Target, a LysR substrate-binding domain-containing protein from Pseudomonadota (possibly one domain of a longer chain): MLLPKLTIFRQRYPDIRLELISESRFVNIIDERFDAGVRLGDEVDEGMVAVRITPDLEMVMVATPDHFLQYGFPQAPADLAGHPCIAYQFADGSLYQWELWQEGKAIKHRPQGQWVFSDSYMEAAAAKMGLGLAYVPEELVSDELERGILIQVLKPYSHRLAGLYLYYPHRNVSPALRVVIDALKT
Starting design, a 66-residue minibinder: SLEELLKEADSDYYKAIFSNIDGGEFTEEELEAISEIIEELKEYFYVNSYQEDGKLYAEIYNKKSQ

The predicted pose of the binder on its target:
């Protein structure tokens, strides 16, 4: 178990920042075998096709009860300062800035902490272990929310985000890629 | 379904990045601590590590994915 061992190390050596980045096995297979990409959102360069493969993501901000006992329960986005957060990293190395709504305006919070993943399942797993505050799709943590293992905060400020899209060039697709497209469409 | 596929996905590869919280160079004690955890991880994973720009990178491969 990689994540527990690294967590113990981080606790023992708090002056050392540790970032853990994972790669999605599914996305890597698609890129390697079909010369197609998977990404969040539907904005693509000219000459590319974007096909929706998941619905929009209902985002929830969650942590364990013990996290909130230690850092407090945020009542507004400004209260997120000082919370250790679990971040998501895109393929280009940039971090997802947490998109929220406040008083009819979009705002962004830059997550700060020691844990960075390129895999939402790892973000949810880290949150369940009490490693920090996470902003993840609800479907990954719905059971934990019902069971009280995770508590959702800032629900009125949370947003629905564009889901995953498959993208590829306009040119005729291979028969194999066509099968994948048809299997992945929602 | 896609949702079932994504939930069953497992990572074969991780990159761990160790850095000083202040952005400085590691002390000898800090490097020894990082080396100890890397050696412990090698019991379960294939690990390749290197230093670049004052950070230590560990490439971690799951042995069961071979």
């Amino acid at each position: 178990m990689l994540l527990p061992k690294l967590t113990i190390f981080r606790q023992r050596y708090p002056d050392i920042r540790l970032e853990l980045i994972s790669e999605s096995r599914f996305v890597n297979i698609i890129d390697e075998r079909f010369d197609a990409g998977v990404r969040l959102g539907d904005e693509v360069d000219e000459g590319m096709v974007a096909v929706r493969i998941t619905p929009d993501l209902e985002m929830v901000m969650v942590a364990t009860p013990d996290h909130f006992l230690q850092y407090g329960f945020p009542q507004a986005p400004a209260d997120l300062a000082g919370h250790p957060c679990i971040a998501y990293q895109f393929a280009d190395g940039s971090l997802y800035q947490w998109e929220l709504w406040q008083e009819g305006k979009a705002i962004k919070h830059r997550p700060q902490g020691q844990w960075v993943f390129s895999d939402s399942y790892m973000e949810a797993a880290a949150a369940k272990m009490g490693l920090g505050l996470a902003y993840v799709p609800e479907e990954l943590v719905s059971d934990e929310l019902e069971r009280g293992i995770l508590i959702q905060v800032l629900k009125p400020y949370s947003h629905r985000l564009a889901g995953l899209y498959l993208y590829y060039p306009h040119r005729n697709v291979s028969p194999a890629l066509r099968v994948v497209i048809d299997a992945l469409k929602t | 379904s896609l949702e079932e596929l994504l939930k069953e996905a497992d990572s074969d590869y991780y990159k761990a990045i160790f850095s000083n919280i202040d952005g400085g160079e590691f002390t000898e004690e800090e490097l020894e601590a990082i080396s100890e955890i890397i050696e412990e991880l090698k019991e379960y994973f294939y690990v390749n590590s290197y230093q670049e720009d004052g950070k230590l990178y560990a490439e971690i491969y799951n042995k069961k994915s071979q």

The site on the target centers on an exposed strand, I16 to E23. Beside it lie L6 and F9 on one helix, Y121, M122, A125, A126 and M129 on another, and two charged residues, R25 and D15. The starting binder lays its own strand, Y14 to N20, along the target strand: the backbones of binder K15, I17 and S19 hydrogen-bond with those of target I21, E19 and R17, and I21 in the following loop pairs with D15. Binder F18 packs on I16 and L18, D12 forms a salt bridge with R25, and the S11 side chain hydrogen-bonds to the backbone of E23. From the binder's second helix, A33, I34 and I37 cover target F9, while E40 forms a salt bridge with K5. Structures and outcomes alike are computed: a prediction model's judgement of the interface, not a laboratory assay, decides each verdict, and whether any of these designs really binds is unknown.

The first design carried A16K, and the mutation is predicted to weaken binding greatly. A16 lies in the middle of the binder's strand, where its small side chain only just reached target L18, E19 and L20. With lysine there, the binder could no longer be placed reliably on the target. A long, charged side chain was probably hard to fit so close to the target strand. The starting design remained the template.

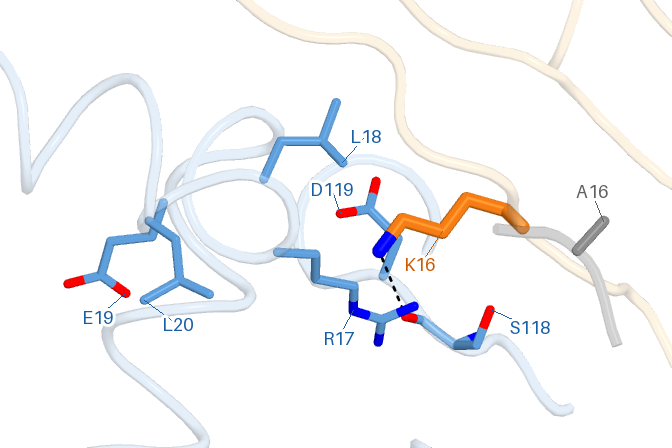
Close-up of A16K with target residues R17, L18, E19, L20, S118 and D119; the old side chain is gray, the new one orange and the target blue. These views use one predicted model apiece and draw its polar contacts as dashes; some don't hold up in repeat predictions, and the text doesn't count them.

The next design combined I17T + E40D + N48D, and is predicted to strengthen binding. In the binder's strand, T17 kept the backbone pairing with target E19 that I17 had made. In the second helix, D40 lost the salt bridge to K5, perhaps because aspartate is shorter than glutamate. Residue 48 had no steady target contact before or after. Binder Y13 gained a backbone hydrogen bond with E23, but the contacts do not show which mutation brought the gain. All three entered the template.

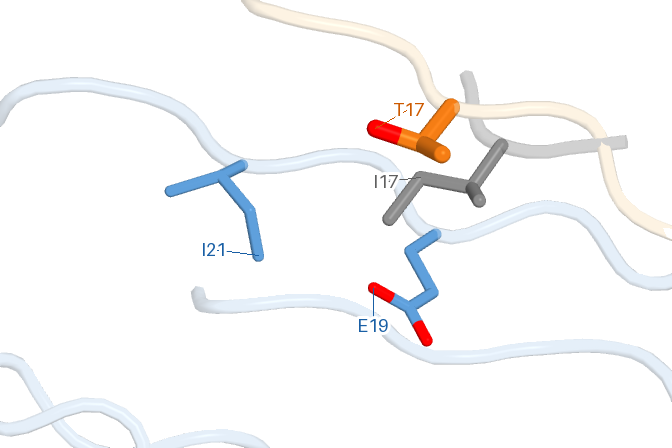
Close-up of I17T with target residues E19 and I21.

F18L, tested alone, is computed to be unfavorable. F18 had packed on target L18 from the binder's strand; L18 of the binder touched F9, I16 and L18 of the target, so the loss was not one of contact count. The binder shifted, and two hydrogen bonds to E23 disappeared, one from the S11 side chain and one from the Y13 backbone. Leucine lacks the broad, flat ring of phenylalanine, which may be why it held the strand less well. The template did not change.

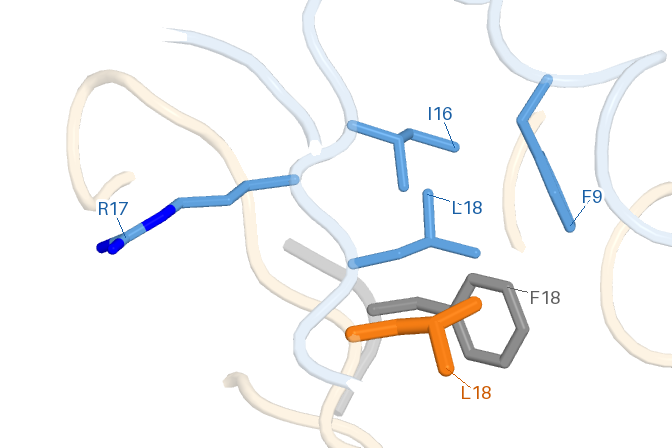
Close-up of F18L with target residues F9, I16, R17 and L18.

L5F is predicted to weaken binding greatly. L5 sits on the first helix of the binder, packed against target F117, A125, A126 and M129. With phenylalanine in its place, no dependable placement on the target was found. The bulkier ring likely did not fit a pocket that had held leucine. The template again stood.

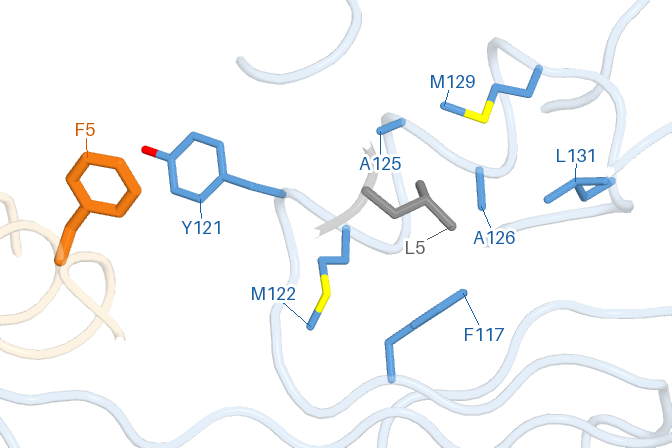
Close-up of L5F, with the variant laid onto the earlier design's pose, and target residues F117, Y121, M122, A125, A126, M129 and L131.

L5I, at the same position, is predicted to strengthen binding. I5 still packed on F117, A126 and M129, and exchanged A125 for M122; nearby, binder L2 now reached target L18. Isoleucine is as greasy as leucine and no larger, but branches closer to the backbone, a shape that may suit this pocket better. I5 joined the template.

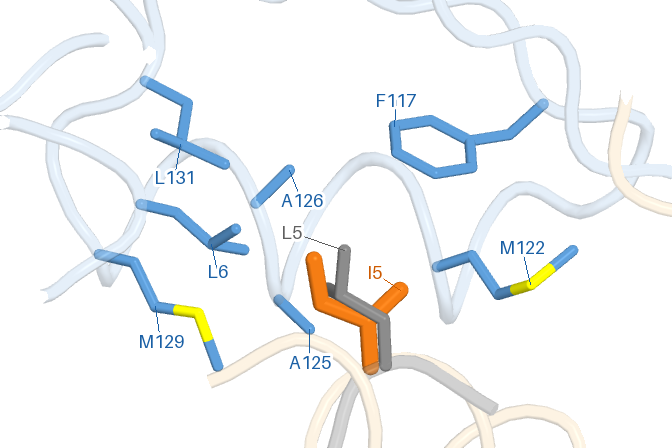
Close-up of L5I with target residues L6, F117, M122, A125, A126, M129 and L131.

A9L + K15N + F18Y is computed to be strongly unfavorable. A9, on the first helix, had packed on target M122; L9 instead packed on S24, F26 and V27, and its backbone hydrogen-bonded to S24. N15 kept the backbone pairing with I21, while Y18 touched F9 and L18. The whole binder moved: L2 left L18, E4 left M129 and I5 left F117. The larger side chain at position 9 may have pushed the helix away, but the three mutations were not separated. The template was kept.

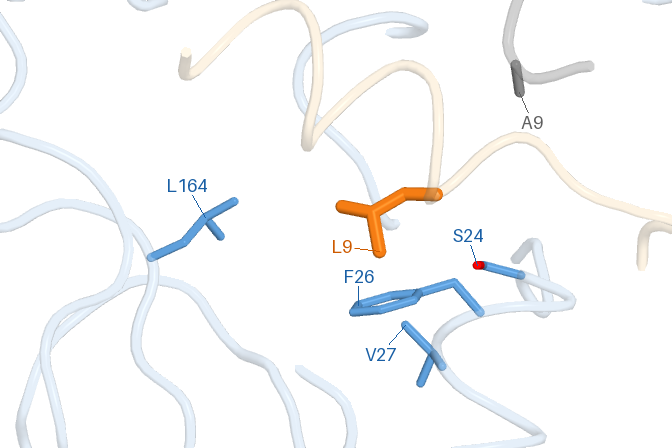
Close-up of A9L, with the old binder laid onto the new pose, and target residues S24, F26, V27 and L164.

E8A + N20K is predicted to strengthen binding. On the first helix, E8 had packed on target Y121 and A125; A8 kept only Y121. At the end of the binder's strand, N20 had hardly met D15, whereas K20 packed on it and formed a salt bridge. Binder D10 also gained a salt bridge with R25 and a hydrogen bond from its backbone to that residue. The added pairing of opposite charges is a likely reason for the gain, though the pair was not split. Both mutations entered the template.

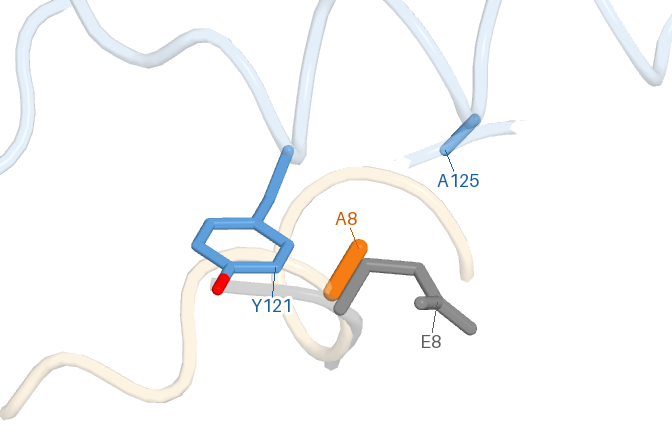
Close-up of E8A with target residues Y121 and A125.

L2Y + D10W + I21K is predicted to weaken binding greatly. In the template, L2 packed on target L6 and L18, D10 held R25 by charge, and I21 packed on D15 and R17 while its backbone paired with D15. With all three changed, the binder had no trustworthy position on the target. Tryptophan cannot replace the charge of D10, which may have contributed, but no single mutation can be blamed. The template stayed as it was.

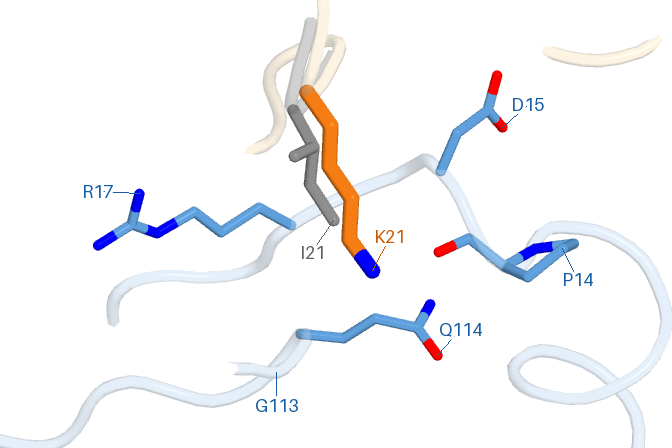
Close-up of I21K, with the variant laid onto the earlier design's pose, and target residues P14, D15, R17, G113 and Q114.

L6P alone is computed to be strongly unfavorable. L6 lies within the first helix and packed on target L20. The proline variant gave no reliable placement, plausibly because proline disrupts helices, and this helix carries much of the greasy contact. The template was unchanged.

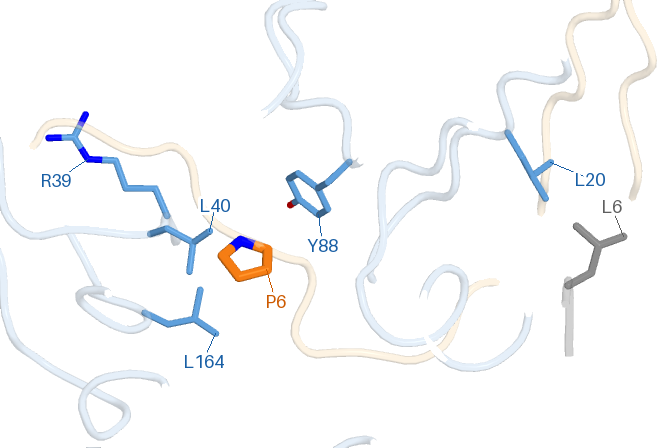
Close-up of L6P, with the variant laid onto the earlier design's pose, and target residues L20, R39, L40, Y88 and L164.

E29D is predicted to leave binding essentially unchanged. E29, on the second helix, packed on target Y13 and hydrogen-bonded to it; D29, one carbon shorter, made only slight contact. That hydrogen bond therefore seems to add little to the predicted binding. With no gain, E29 stayed in the template.

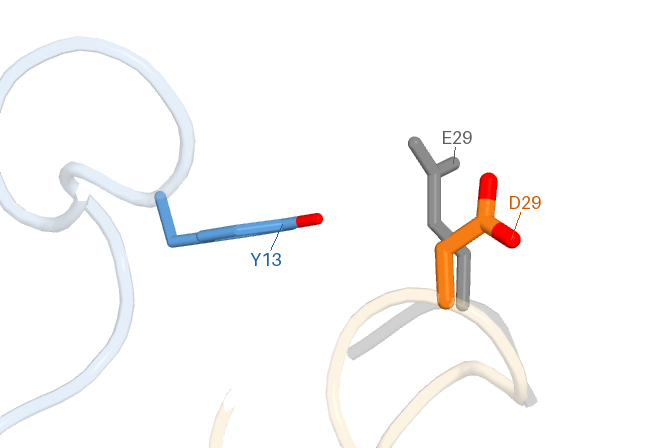
Close-up of E29D with target residue Y13.

E4D + L6K + A16S is predicted to weaken binding greatly. E4 had packed on target M129, L6 on L20, and A16 had lain lightly against L18, E19 and L20. The triple variant could not be positioned with any confidence. Placing a charged lysine where L6 met a greasy leucine is a likely cause, though serine is small and polar and its own effect remains unknown. The template held.

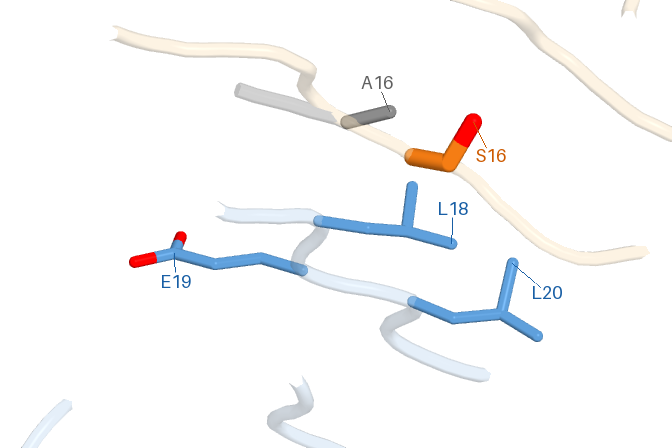
Close-up of A16S with target residues L18, E19 and L20.

L6K + Y13D + A16L is computed to be strongly unfavorable. L6K recurred here, beside a change at Y13, which had packed on target E23 and paired with it through the backbone. No reliable arrangement on the target emerged. Aspartate would bring a negative charge towards the negative E23, a plausible handicap, but one that cannot be separated from the other two mutations. The template was retained.

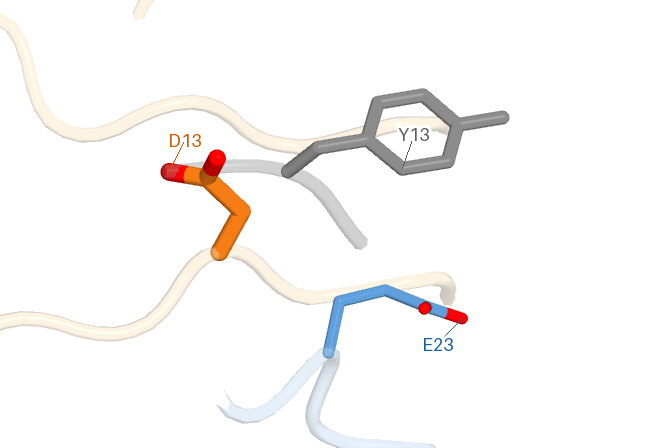
Close-up of Y13D with target residue E23.

A9M + S19Y + D40W is predicted to weaken binding greatly. A9 had packed on target M122 and the S19 backbone had paired with R17, while D40 had no steady target contact. The variant's position on the target was too uncertain to interpret. Methionine is much larger than alanine and may have crowded the first helix, but the mutations were tested only together. The template did not move.

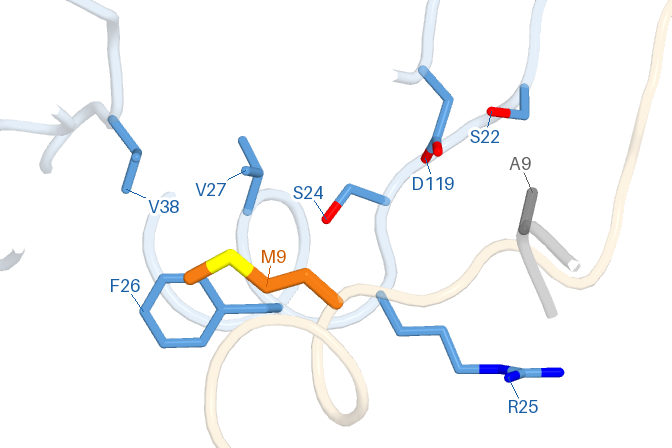
Close-up of A9M, with the variant laid onto the earlier design's pose, and target residues S22, S24, R25, F26, V27, V38 and D119.

D10E + I21Y is computed to be unfavorable. E10 lost both the salt bridge and the backbone hydrogen bond to target R25, although it carries the same charge as D10. Y21 kept its pairing and packing with D15 but left R17, and K20 lost its salt bridge with D15. Fewer charge pairs probably explain the decline, without showing which mutation mattered more. The template remained.

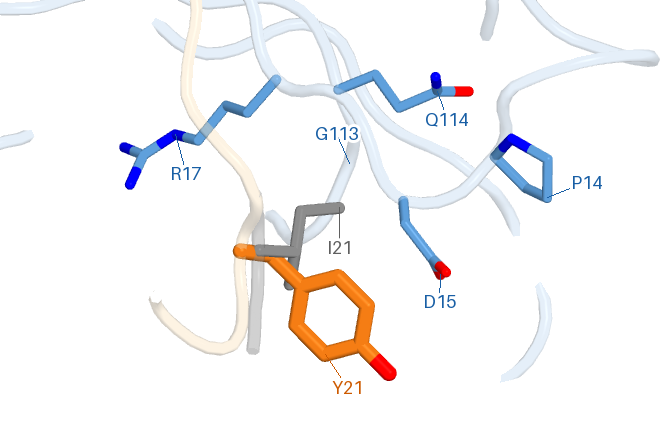
Close-up of I21Y with target residues P14, D15, R17, G113 and Q114.

K15I + E30F is predicted to weaken binding. I15 preserved the backbone pairing with target I21. On the second helix, E30 had packed on Y13 and I16 with its negative charge close to that of D15; F30 removed the clash of charges and added contact with F9. Yet the binder shifted, L2 moved from L6 and L18 to L57 and P137, and E4 left M129. The disturbed first helix may have outweighed the local gain. The template was kept.

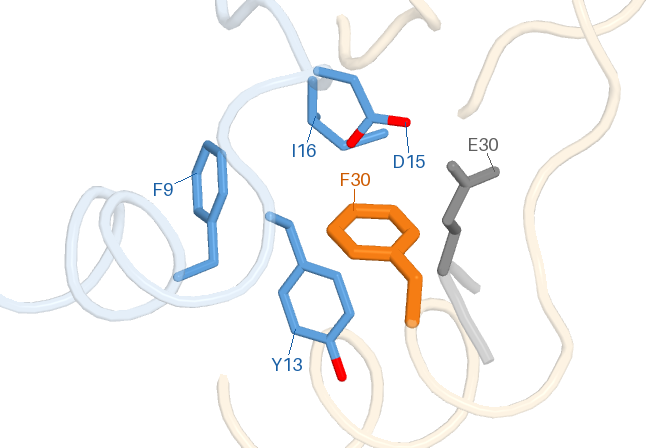
Close-up of E30F with target residues F9, Y13, D15 and I16.

L2I + A16Y is predicted to weaken binding greatly. L2 had packed on target L6 and L18, and A16 had sat lightly against the target strand. With both changed, the binder had no settled position. Tyrosine's bulk at position 16 is the likelier problem, since isoleucine closely resembles leucine, but the pair was not divided. The template stood.

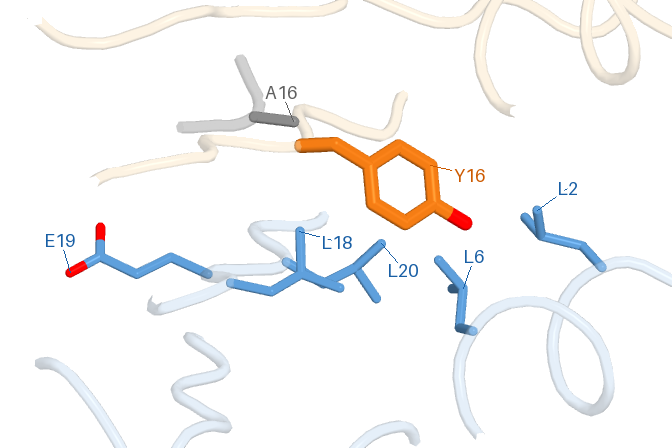
Close-up of A16Y with target residues L2, L6, L18, E19 and L20.

A9Y + S19V is computed to be strongly unfavorable. Y9 gave up M122, packed on target V27 and L164, and hydrogen-bonded to Y88, with a backbone hydrogen bond to S24. V19 kept its pairing with R17. The binder shifted, and L2 lost L6 and L18 while E4 lost M129. Tyrosine's size may have displaced the first helix, so that its new contacts came at the cost of older ones. The template was not replaced.

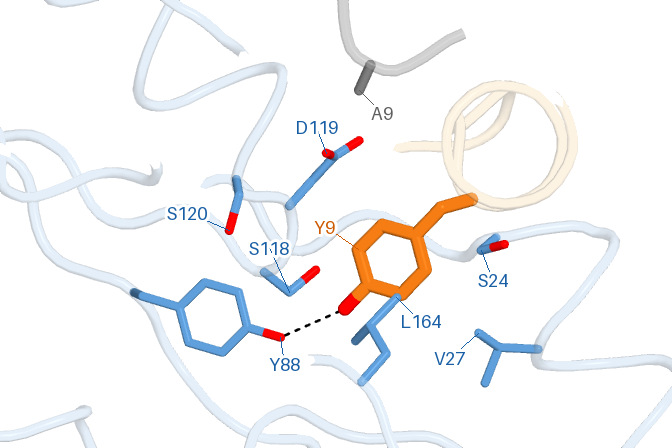
Close-up of A9Y, with the old binder laid onto the new pose, and target residues S24, V27, Y88, S118, D119, S120 and L164.

The best design overall was therefore the template reached with E8A + N20K, which also carries L5I and I17T + E40D + N48D. It is predicted to bind far more strongly than the starting design.

Final design: SLEEILKAADSDYYKATFSKIDGGEFTEEELEAISEIIEDLKEYFYVDSYQEDGKLYAEIYNKKSQ

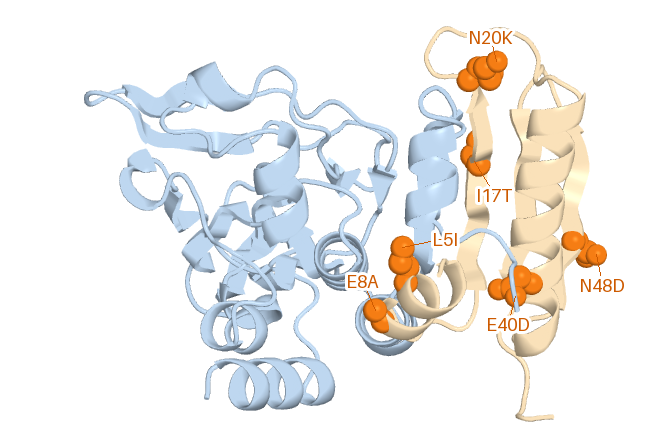
The whole final complex, with the target pale blue, the binder pale orange and the side chains that differ from the start shown as orange spheres.

For this target, the predictions favor a binder strand paired with I16 to E23 and flanked by two helices. On the first helix, positions 2, 5 and 6 carry greasy contacts: isoleucine is favored over leucine at 5, phenylalanine is not, and proline at 6 is strongly disfavored. Lysine at 6 appeared only in failing combinations. Position 9 is best left as alanine, since leucine, methionine and tyrosine all accompanied large losses, though never alone.

In the strand, position 16 favors alanine: lysine failed by itself, and serine, leucine and tyrosine failed in company. Position 18 favors phenylalanine over leucine, while tyrosine was not isolated. Threonine at 17 is compatible with the backbone pairing. That pairing alone is not enough, because several weaker designs kept it.

Charge should match the target: aspartate at 10 and 12 faces R25, and lysine at 20 faces D15. On the second helix, A33, I34 and I37 supply greasy cover for F9, and position 29 tolerates aspartate. The predictions advise against bulk at tight positions, charge in greasy ones, and new contacts that pull the first helix out of place.